The starting design is a nanobody directed at a VOC domain-containing protein from Ferrimonas.

Target sequence: MRPRFQAGRHIIIRIPPHEYPGNLSFYRDVLALEEDANYVDQGLGAHCFCFGDKRLVLSEVKTISQLEIWLHVETDNVDDAAFFLATHGVVRRDEIAPLPDNGGFWVCSGSGVIHLIDAMAS

Starting nanobody: QVQLQESGGGLVQPGGSLRLSCAASGSTVSGNTVGWYRQAPGKQREPVAISEPNNRTYYAEPVKGRFTISRDNAQNKVYLQMNSLKPEDTAVYYCWLFLQLLERESWGQGTQVTVSS

Modelled complex:
């Protein structure tokens, strides 16, 4: 059975330390985007901005040398999605980051854009 | 030129077991996604079992608990152990390999499995 996919709410911008202040200043001070008051930073140093109906999360990451964008996709069935993606050669990347408690998982598109795949909100 | 050659099909009684084997040449099983598909008479080809390079496996719901996919990277082979076979498992079984770097798939020619009393 073909699972359904739709855009999730999160866009994560992972930024190396030398680029982080400029990127933070761009979104917070130049564009002056509203910061999400309900976002709880778990000690990661992340900032979360309201970006239309999306959450734009800026995260400083000391272990990368170039900026990365991670995207969020929702599906109506996480297990079926994992199987369906496997039949298209899209491999789960459980090593990239901790798996969310909702059964979600990480995949890369062909050239390496990382996507969180998790359940649609009920 | 990737070539996949299946073996191990045949006629078996309900409740019996078979082990399918797939020998790959022209590419390696290691680092690639491999699997087994089947096509029953009058039906579309469907995935049965998938093994990813990280040894994560997936099974179609009708075969969970009865079939086990495995790989032998050193011998460049893929296996499907089929236990507790049922008449509805009757199909041509195809070995499948997805070349991760080329994003291309390859298929074997198929081996017939018939489950009949």
């Amino acid at each position: 059975m073909r699972p359904r996919f739709q855009a999730g709410r999160h866009i994560i911008i992972r930024i190396p330390p030398h680029e982080y202040p400029g990127n933070l200043s761009f979104y917070r001070d130049v564009l002056a985007l509203e910061e999400d008051a309900n976002y709880v930073d778990q000690g990661l140093g992340a900032h979360c901005f309201c970006f239309g109906d999306k959450r734009l999360v800026l995260s400083e990451v000391k272990t990368i040398s170039q900026l990365e964008i991670w995207l969020h996709v929702e599906t109506d069935n996480v297990d079926d999605a994992a199987f369906f993606l496997a039949t298209h050669g899209v491999v789960r990347r459980d090593e990239i980051a901790p798996l969310p408690d909702n059964g979600g998982f990480w995949v890369c598109s062909g050239s390496g854009v990382i996507h969180l795949i998790d359940a649609m909100a009920s | 030129q990737v070539q996949l050659q299946e073996s191990g099909g045949g006629l078996v009684q309900p409740g019996g077991s078979l082990r399918l084997s797939c020998a790959a040449s022209g590419s390696t099983v290691s680092g690639n996604t491999v699997g087994w598909y089947r096509q029953a008479p009058g039906k579309q080809r469907e995935p049965v079992a998938i093994s990813e390079p990280n040894n994560r496996t997936y099974y179609a719901e009708p075969v969970k608990g009865r079939f086990t996919i495995s790989r032998d990277n050193a011998q460049n082979k893929v296996y499907l152990q089929m236990n507790s076979l049922k008449p509805e498992d009757t199909a041509v079984y195809y070995c499948w390999l997805f070349l991760q770097l080329l994003e291309r798939e390859s298929w074997g020619q198929g081996t017939q499995v018939t489950v009949s009393s």

Residues are numbered sequentially along each chain, not by an antibody scheme. The nanobody sits over a target helix bearing A82, F83, A86, T87 and H88, and the following loop with G89, V91 and R92. Its framework residue P47, CDR2 residues I50 and Y58, and CDR3 residue W96 cover the helix. Also in CDR3, F98 rests on the target's H88 and G89, while Q100 hydrogen-bonds to that glycine's backbone. Along the loop, binder residues E52 and P53 meet V91, N54 bonds to the backbone of R92, and R56 forms a salt bridge with the target's D94.

All structures and binding changes here come from a model's prediction and scoring of each interface, not from measurement.

## F98H

What happens when histidine replaces the binder's F98? The mutant is predicted to bind worse than the starting design, which remains the incumbent. Phenylalanine spans the target's H88 and G89, where helix turns into loop, but histidine reaches only G89. The smaller, more polar ring probably covers this junction less well.

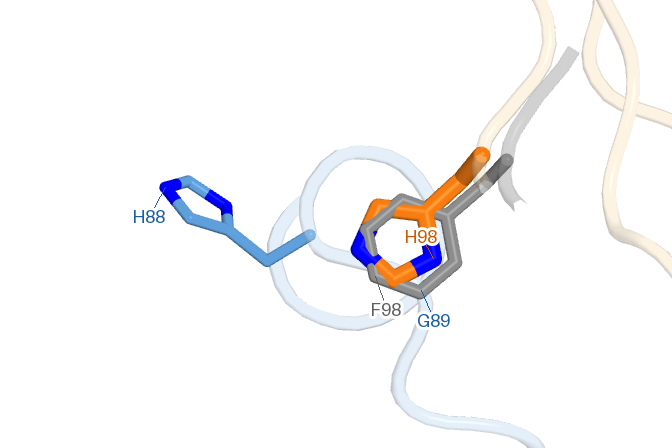
F98H beside the target's H88 and G89, with the old side chain gray, the new one orange and target residues blue. Throughout, dashed lines are the polar contacts of just the one model drawn; the discussion ignores those that don't recur across predictions.

## L101E

How does an acid fare in place of L101 in CDR3? L101E is predicted to improve binding, and this mutant becomes the incumbent. Neither leucine nor glutamate has a steady contact with the target, so the contacts do not explain the gain.

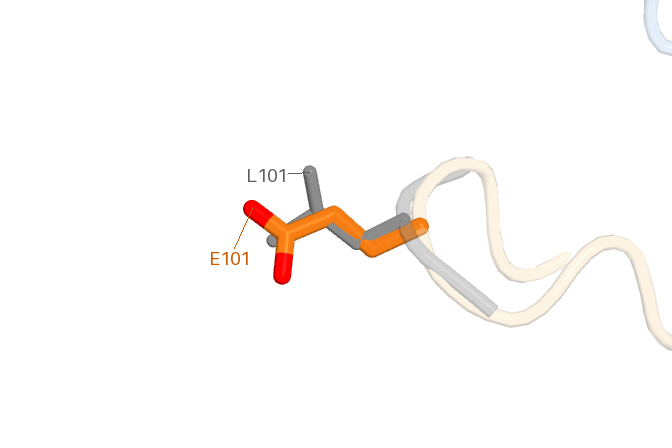
L101E, with no target residue near enough to be drawn.

## F98Y

Does adding a hydroxyl to the binder's F98 matter? F98Y leaves predicted binding about the same and is not kept. Tyrosine lies against the target's H88 and G89 just as phenylalanine does, suggesting that their shared ring does the work.

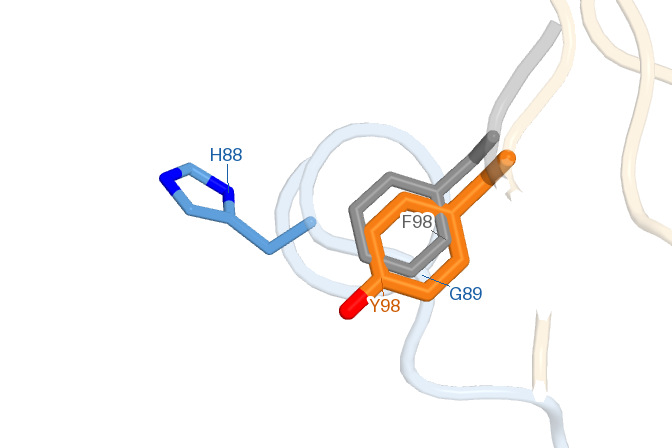
F98Y with the target's H88 and G89.

## T33L/I50T

What comes of pairing T33L in CDR1 with I50T in CDR2? The double mutant is inferior by the score, and both mutations are dropped. T33 only grazes the target's A86 and V91, whereas leucine settles against both and G89. Threonine at 50 keeps the target's F83 but gives up T87. Elsewhere in the binder, E52 gains a hydrogen bond to the R92 backbone and F98 loses H88. Reduced coverage of the helix may outweigh the gains, but neither mutation can be blamed alone.

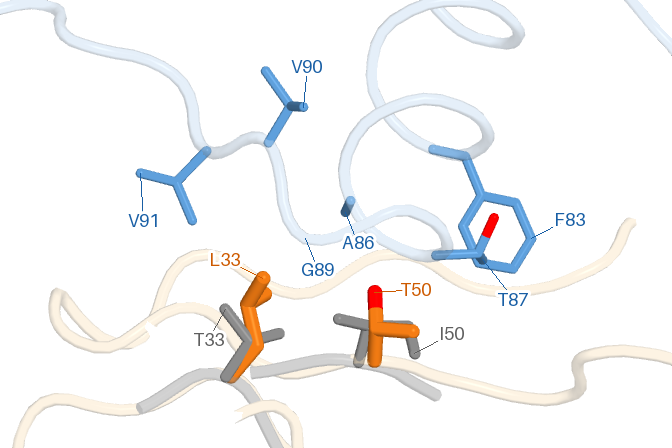
T33L/I50T among the target's F83, A86, T87, G89 and V91.

## F98Q/E103T

How do two CDR3 mutations, F98Q and E103T, perform together? The mutant is predicted to bind far more weakly, so the incumbent stands. Glutamine retains the target's G89 but not H88, and position 103 loses a faint contact with the target's G110. New contacts from binder residues Y37 (a hydrogen bond to the T87 backbone), I50 (with A86) and E101 (with G89) fail to compensate. Losing the ring is a plausible cause, though the pair does not isolate it.

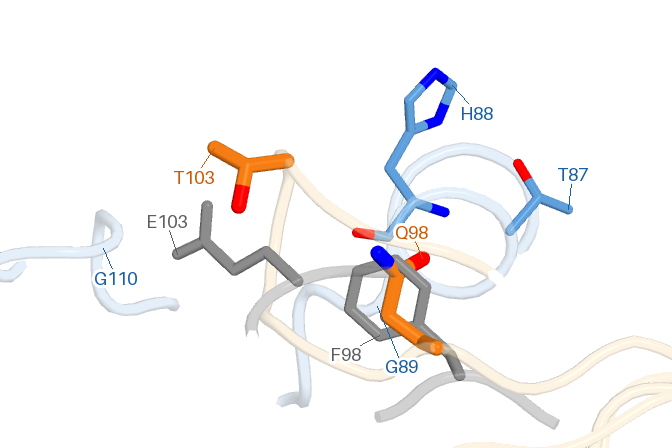
F98Q/E103T with the target's T87, H88, G89 and G110.

## N54E

What if N54 in CDR2 becomes glutamate? Predicted binding is essentially unchanged, and asparagine stays. The hydrogen bond to the target's R92 backbone disappears, and glutamate finds no lasting contact in its place. That bond seems to contribute little in this design.

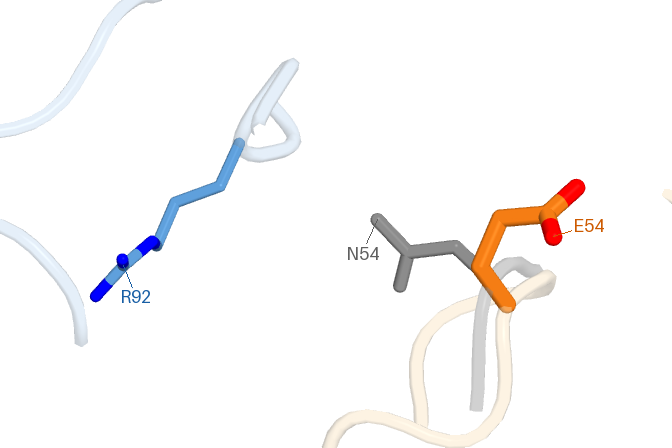
N54E near the target's R92.

## T33W

What does tryptophan do at position 33 of CDR1? T33W is expected to hurt greatly and is discarded. Threonine just brushes the target's A86 and V91, and with tryptophan the nanobody cannot be placed reliably on the target. The large ring may not fit, but there are no trustworthy contacts to confirm this.

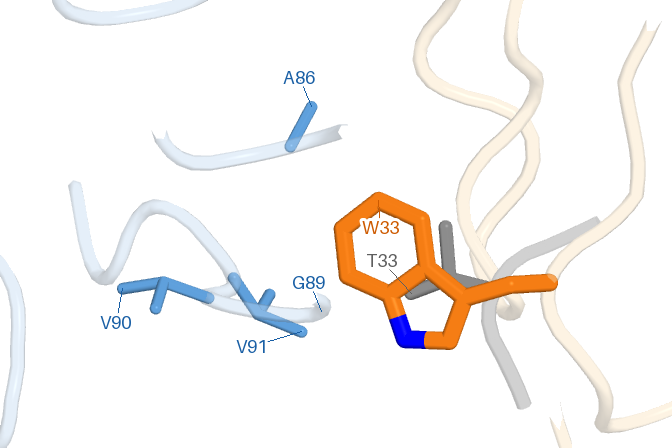
T33W with the target's A86, G89, V90 and V91.

## F98L

How does leucine compare with phenylalanine at binder position 98? F98L is predicted to bind far worse, and F98 remains. Leucine holds the target's H88 but lets go of G89. Hydrophobicity alone appears insufficient: a flat ring can lie along the exposed backbone of a glycine in a way that a branched side chain does less easily.

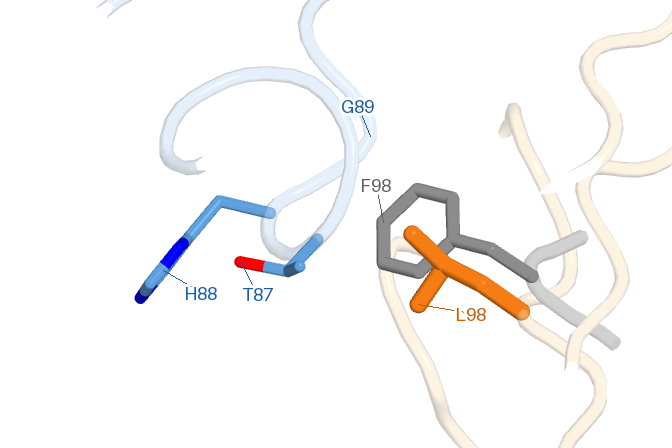
F98L beside the target's T87, H88 and G89.

## P53E

What follows from exchanging P53 in CDR2 for glutamate? P53E is about level with the incumbent by the score and is not carried forward. In the incumbent, proline only skims the target's V91, and glutamate makes no steady contact, so there is probably little to lose.

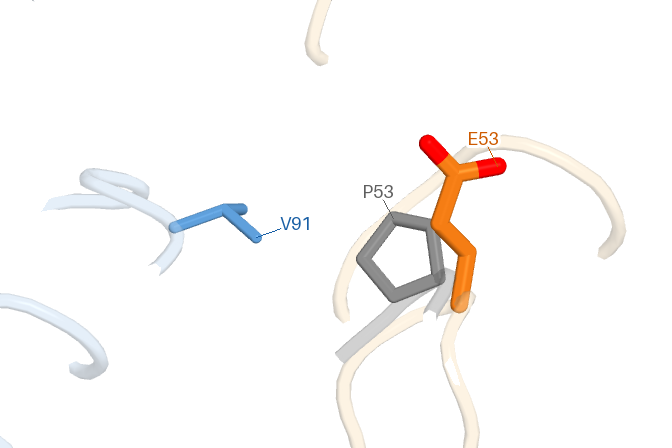
P53E near the target's V91.

## I50L

Does it matter where the side chain branches at binder position 50? I50L is predicted to bind about equally well, and isoleucine is retained. Leucine preserves the contacts with the target's F83 and T87 and adds A86. Either aliphatic residue seems to suit this largely nonpolar helix face, and an extra contact need not bring a gain.

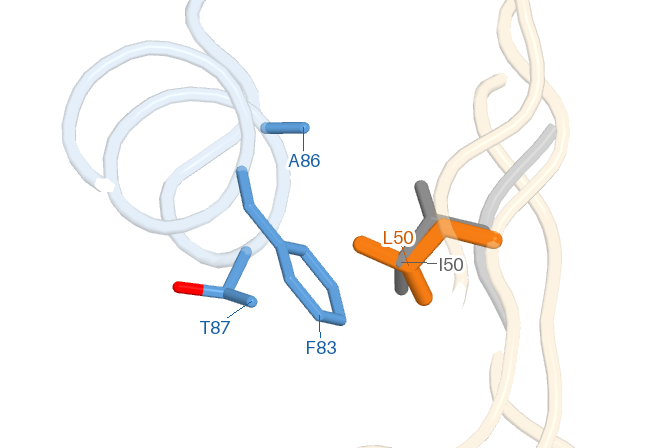
I50L against the target's F83, A86 and T87.

## Y58N

What is the effect of asparagine in place of Y58 in CDR2? Y58N is predicted to impair binding severely and is set aside. Tyrosine covers the target's A82, F83 and A86, while asparagine touches only F83. The binder's I50 picks up A86 and its E52 bonds to the R92 backbone, but these apparently cannot replace a broad ring lying across the helix.

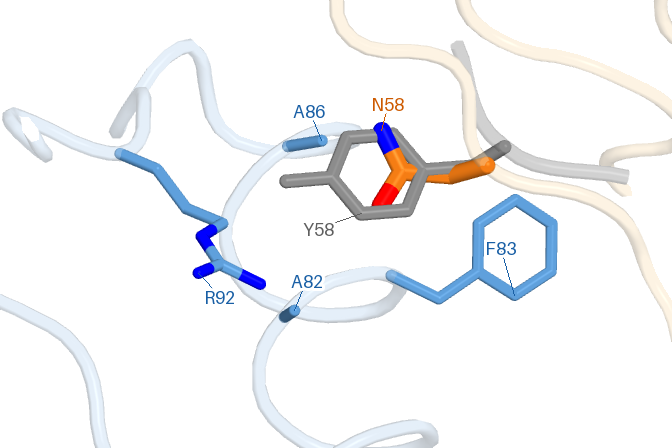
Y58N with the target's A82, F83, A86 and R92.

## W96S

How does the design respond when W96 in CDR3 becomes serine? The mutant is predicted to bind more weakly, so tryptophan stays. Its ring presses on the target's T87, whereas serine has no stable contact. Serine is probably too short to reach the helix.

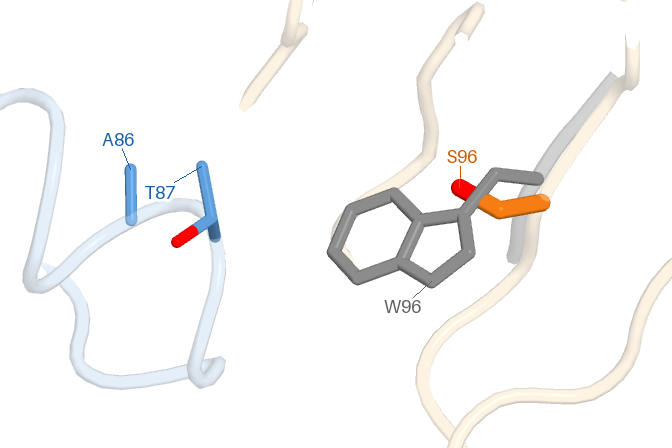
W96S beside the target's A86 and T87.

## E52M

What if methionine replaces the charged E52 in CDR2? E52M is expected to hurt and is not adopted. Both side chains lie against the target's A86 and V91, and the binder's I50 even gains A86. The contacts do not account for the loss, although the result hints that an acidic group is useful here.

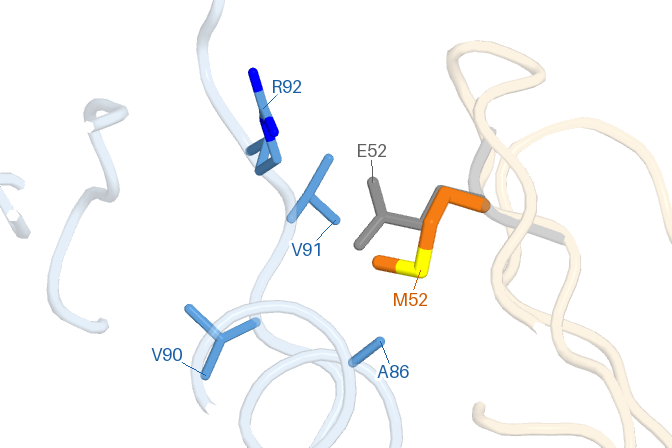
E52M with the target's A86, V90, V91 and R92.

## Y58L

How does leucine fare at binder position 58? Y58L is inferior by the score, leaving the incumbent in place. Leucine keeps the target's A82 and F83 but misses A86. The penalty is smaller than with asparagine, which fits the idea that this position rewards broad nonpolar coverage of the helix.

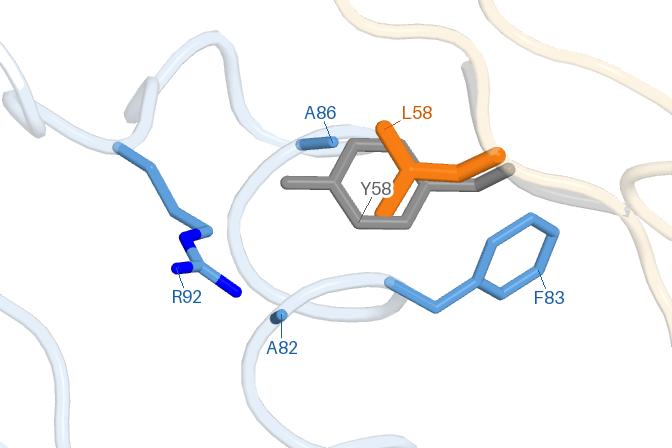
Y58L with the target's A82, F83, A86 and R92.

## F98T

What does threonine do in place of the binder's F98? F98T is predicted to bind much more weakly and is dropped. Contact with the target's H88 vanishes, and G89 is scarcely touched. The series points to a need for a large aromatic ring: tyrosine matches phenylalanine, histidine falls behind, and every mutant without a ring here falls far behind.

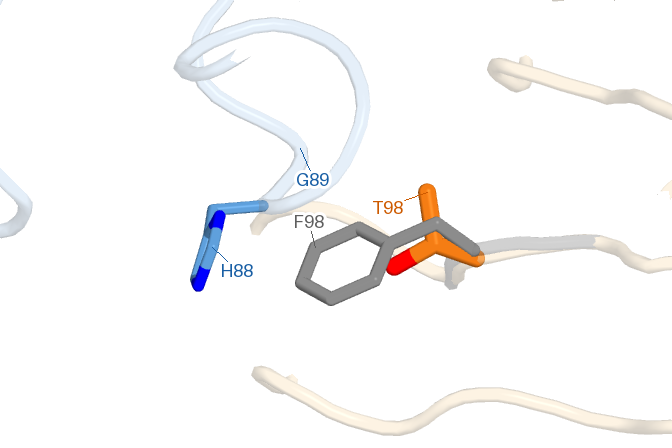
F98T beside the target's H88 and G89.

## E52D/R56Y

What results from combining E52D and R56Y in CDR2? The pair is predicted to bind more tightly and joins L101E in the new incumbent. Aspartate trades glutamate's contacts with the target's A86 and V91 for a hydrogen bond to the R92 backbone. At 56, arginine has a salt bridge to the target's D94 but also sits against its positively charged R92. Tyrosine rests on both without carrying a charge. The binder's I50 also gains A86, and its N54 gains V91. Relief of repulsion and the new bond may both contribute, but neither mutation is tested alone.

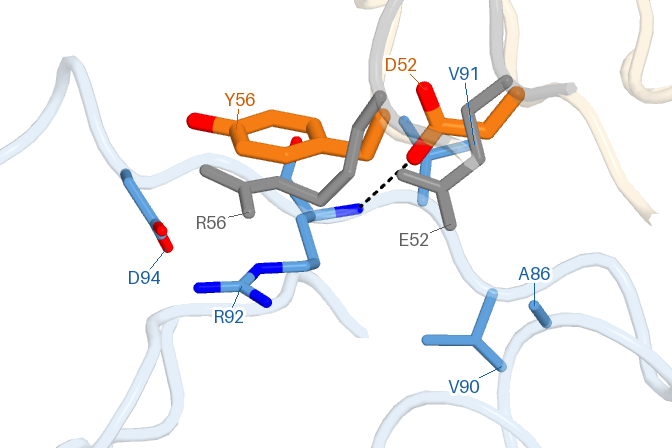
E52D/R56Y with the target's A86, V91, R92 and D94.

## P53A

What happens when alanine replaces the binder's P53? P53A is predicted to bind better and is kept. Alanine touches the target's V91, as proline does, while its neighbours gain contacts: D52 now meets V91, and N54 hydrogen-bonds to the target's E95. Removing proline's backbone constraint may let CDR2 settle more closely.

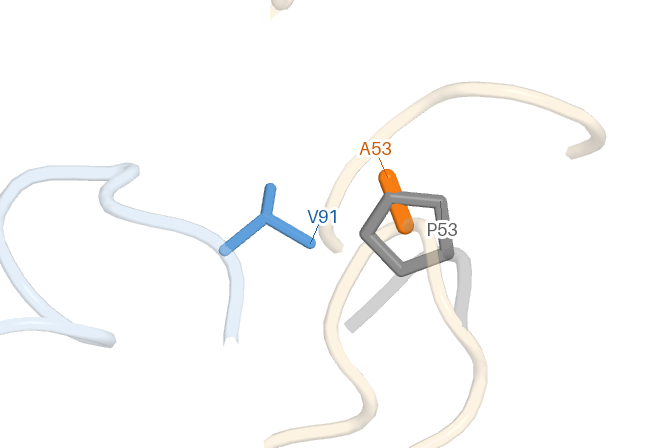
P53A against the target's V91.

## What this target wants

The best design overall is E52D/P53A/R56Y/L101E. It is predicted to bind far better than the start, with a confidently modelled interface.

Final nanobody: QVQLQESGGGLVQPGGSLRLSCAASGSTVSGNTVGWYRQAPGKQREPVAISDANNYTYYAEPVKGRFTISRDNAQNKVYLQMNSLKPEDTAVYYCWLFLQELERESWGQGTQVTVSS

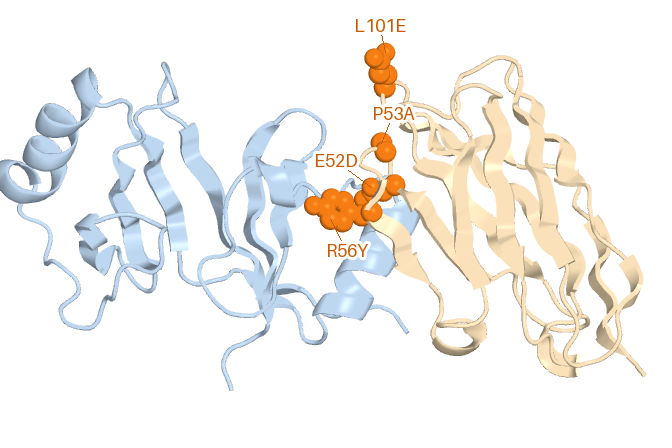
The whole final complex, with the target pale blue, the binder pale orange and side chains that differ from the start as orange spheres.

The predictions favor broad, mostly nonpolar coverage of the target helix. On the binder, that means tyrosine at 58 over A82, F83 and A86, tryptophan at 96 against T87, and phenylalanine or tyrosine at 98 across H88 and G89. Isoleucine or leucine serves at 50. The binder's P47, A60 and Q100 also contact the target, but their importance is untested.

Along the target's V91 to E95, the favored CDR2 has a short acid at 52 together with an uncharged aromatic at 56, plus alanine at 53. Glutamate at binder position 101 is also favored, for no reason evident in the contacts.

The predictions argue against giving up the binder's large rings at 58, 96 or 98, and against methionine at 52, tryptophan at 33 or the T33L/I50T pair.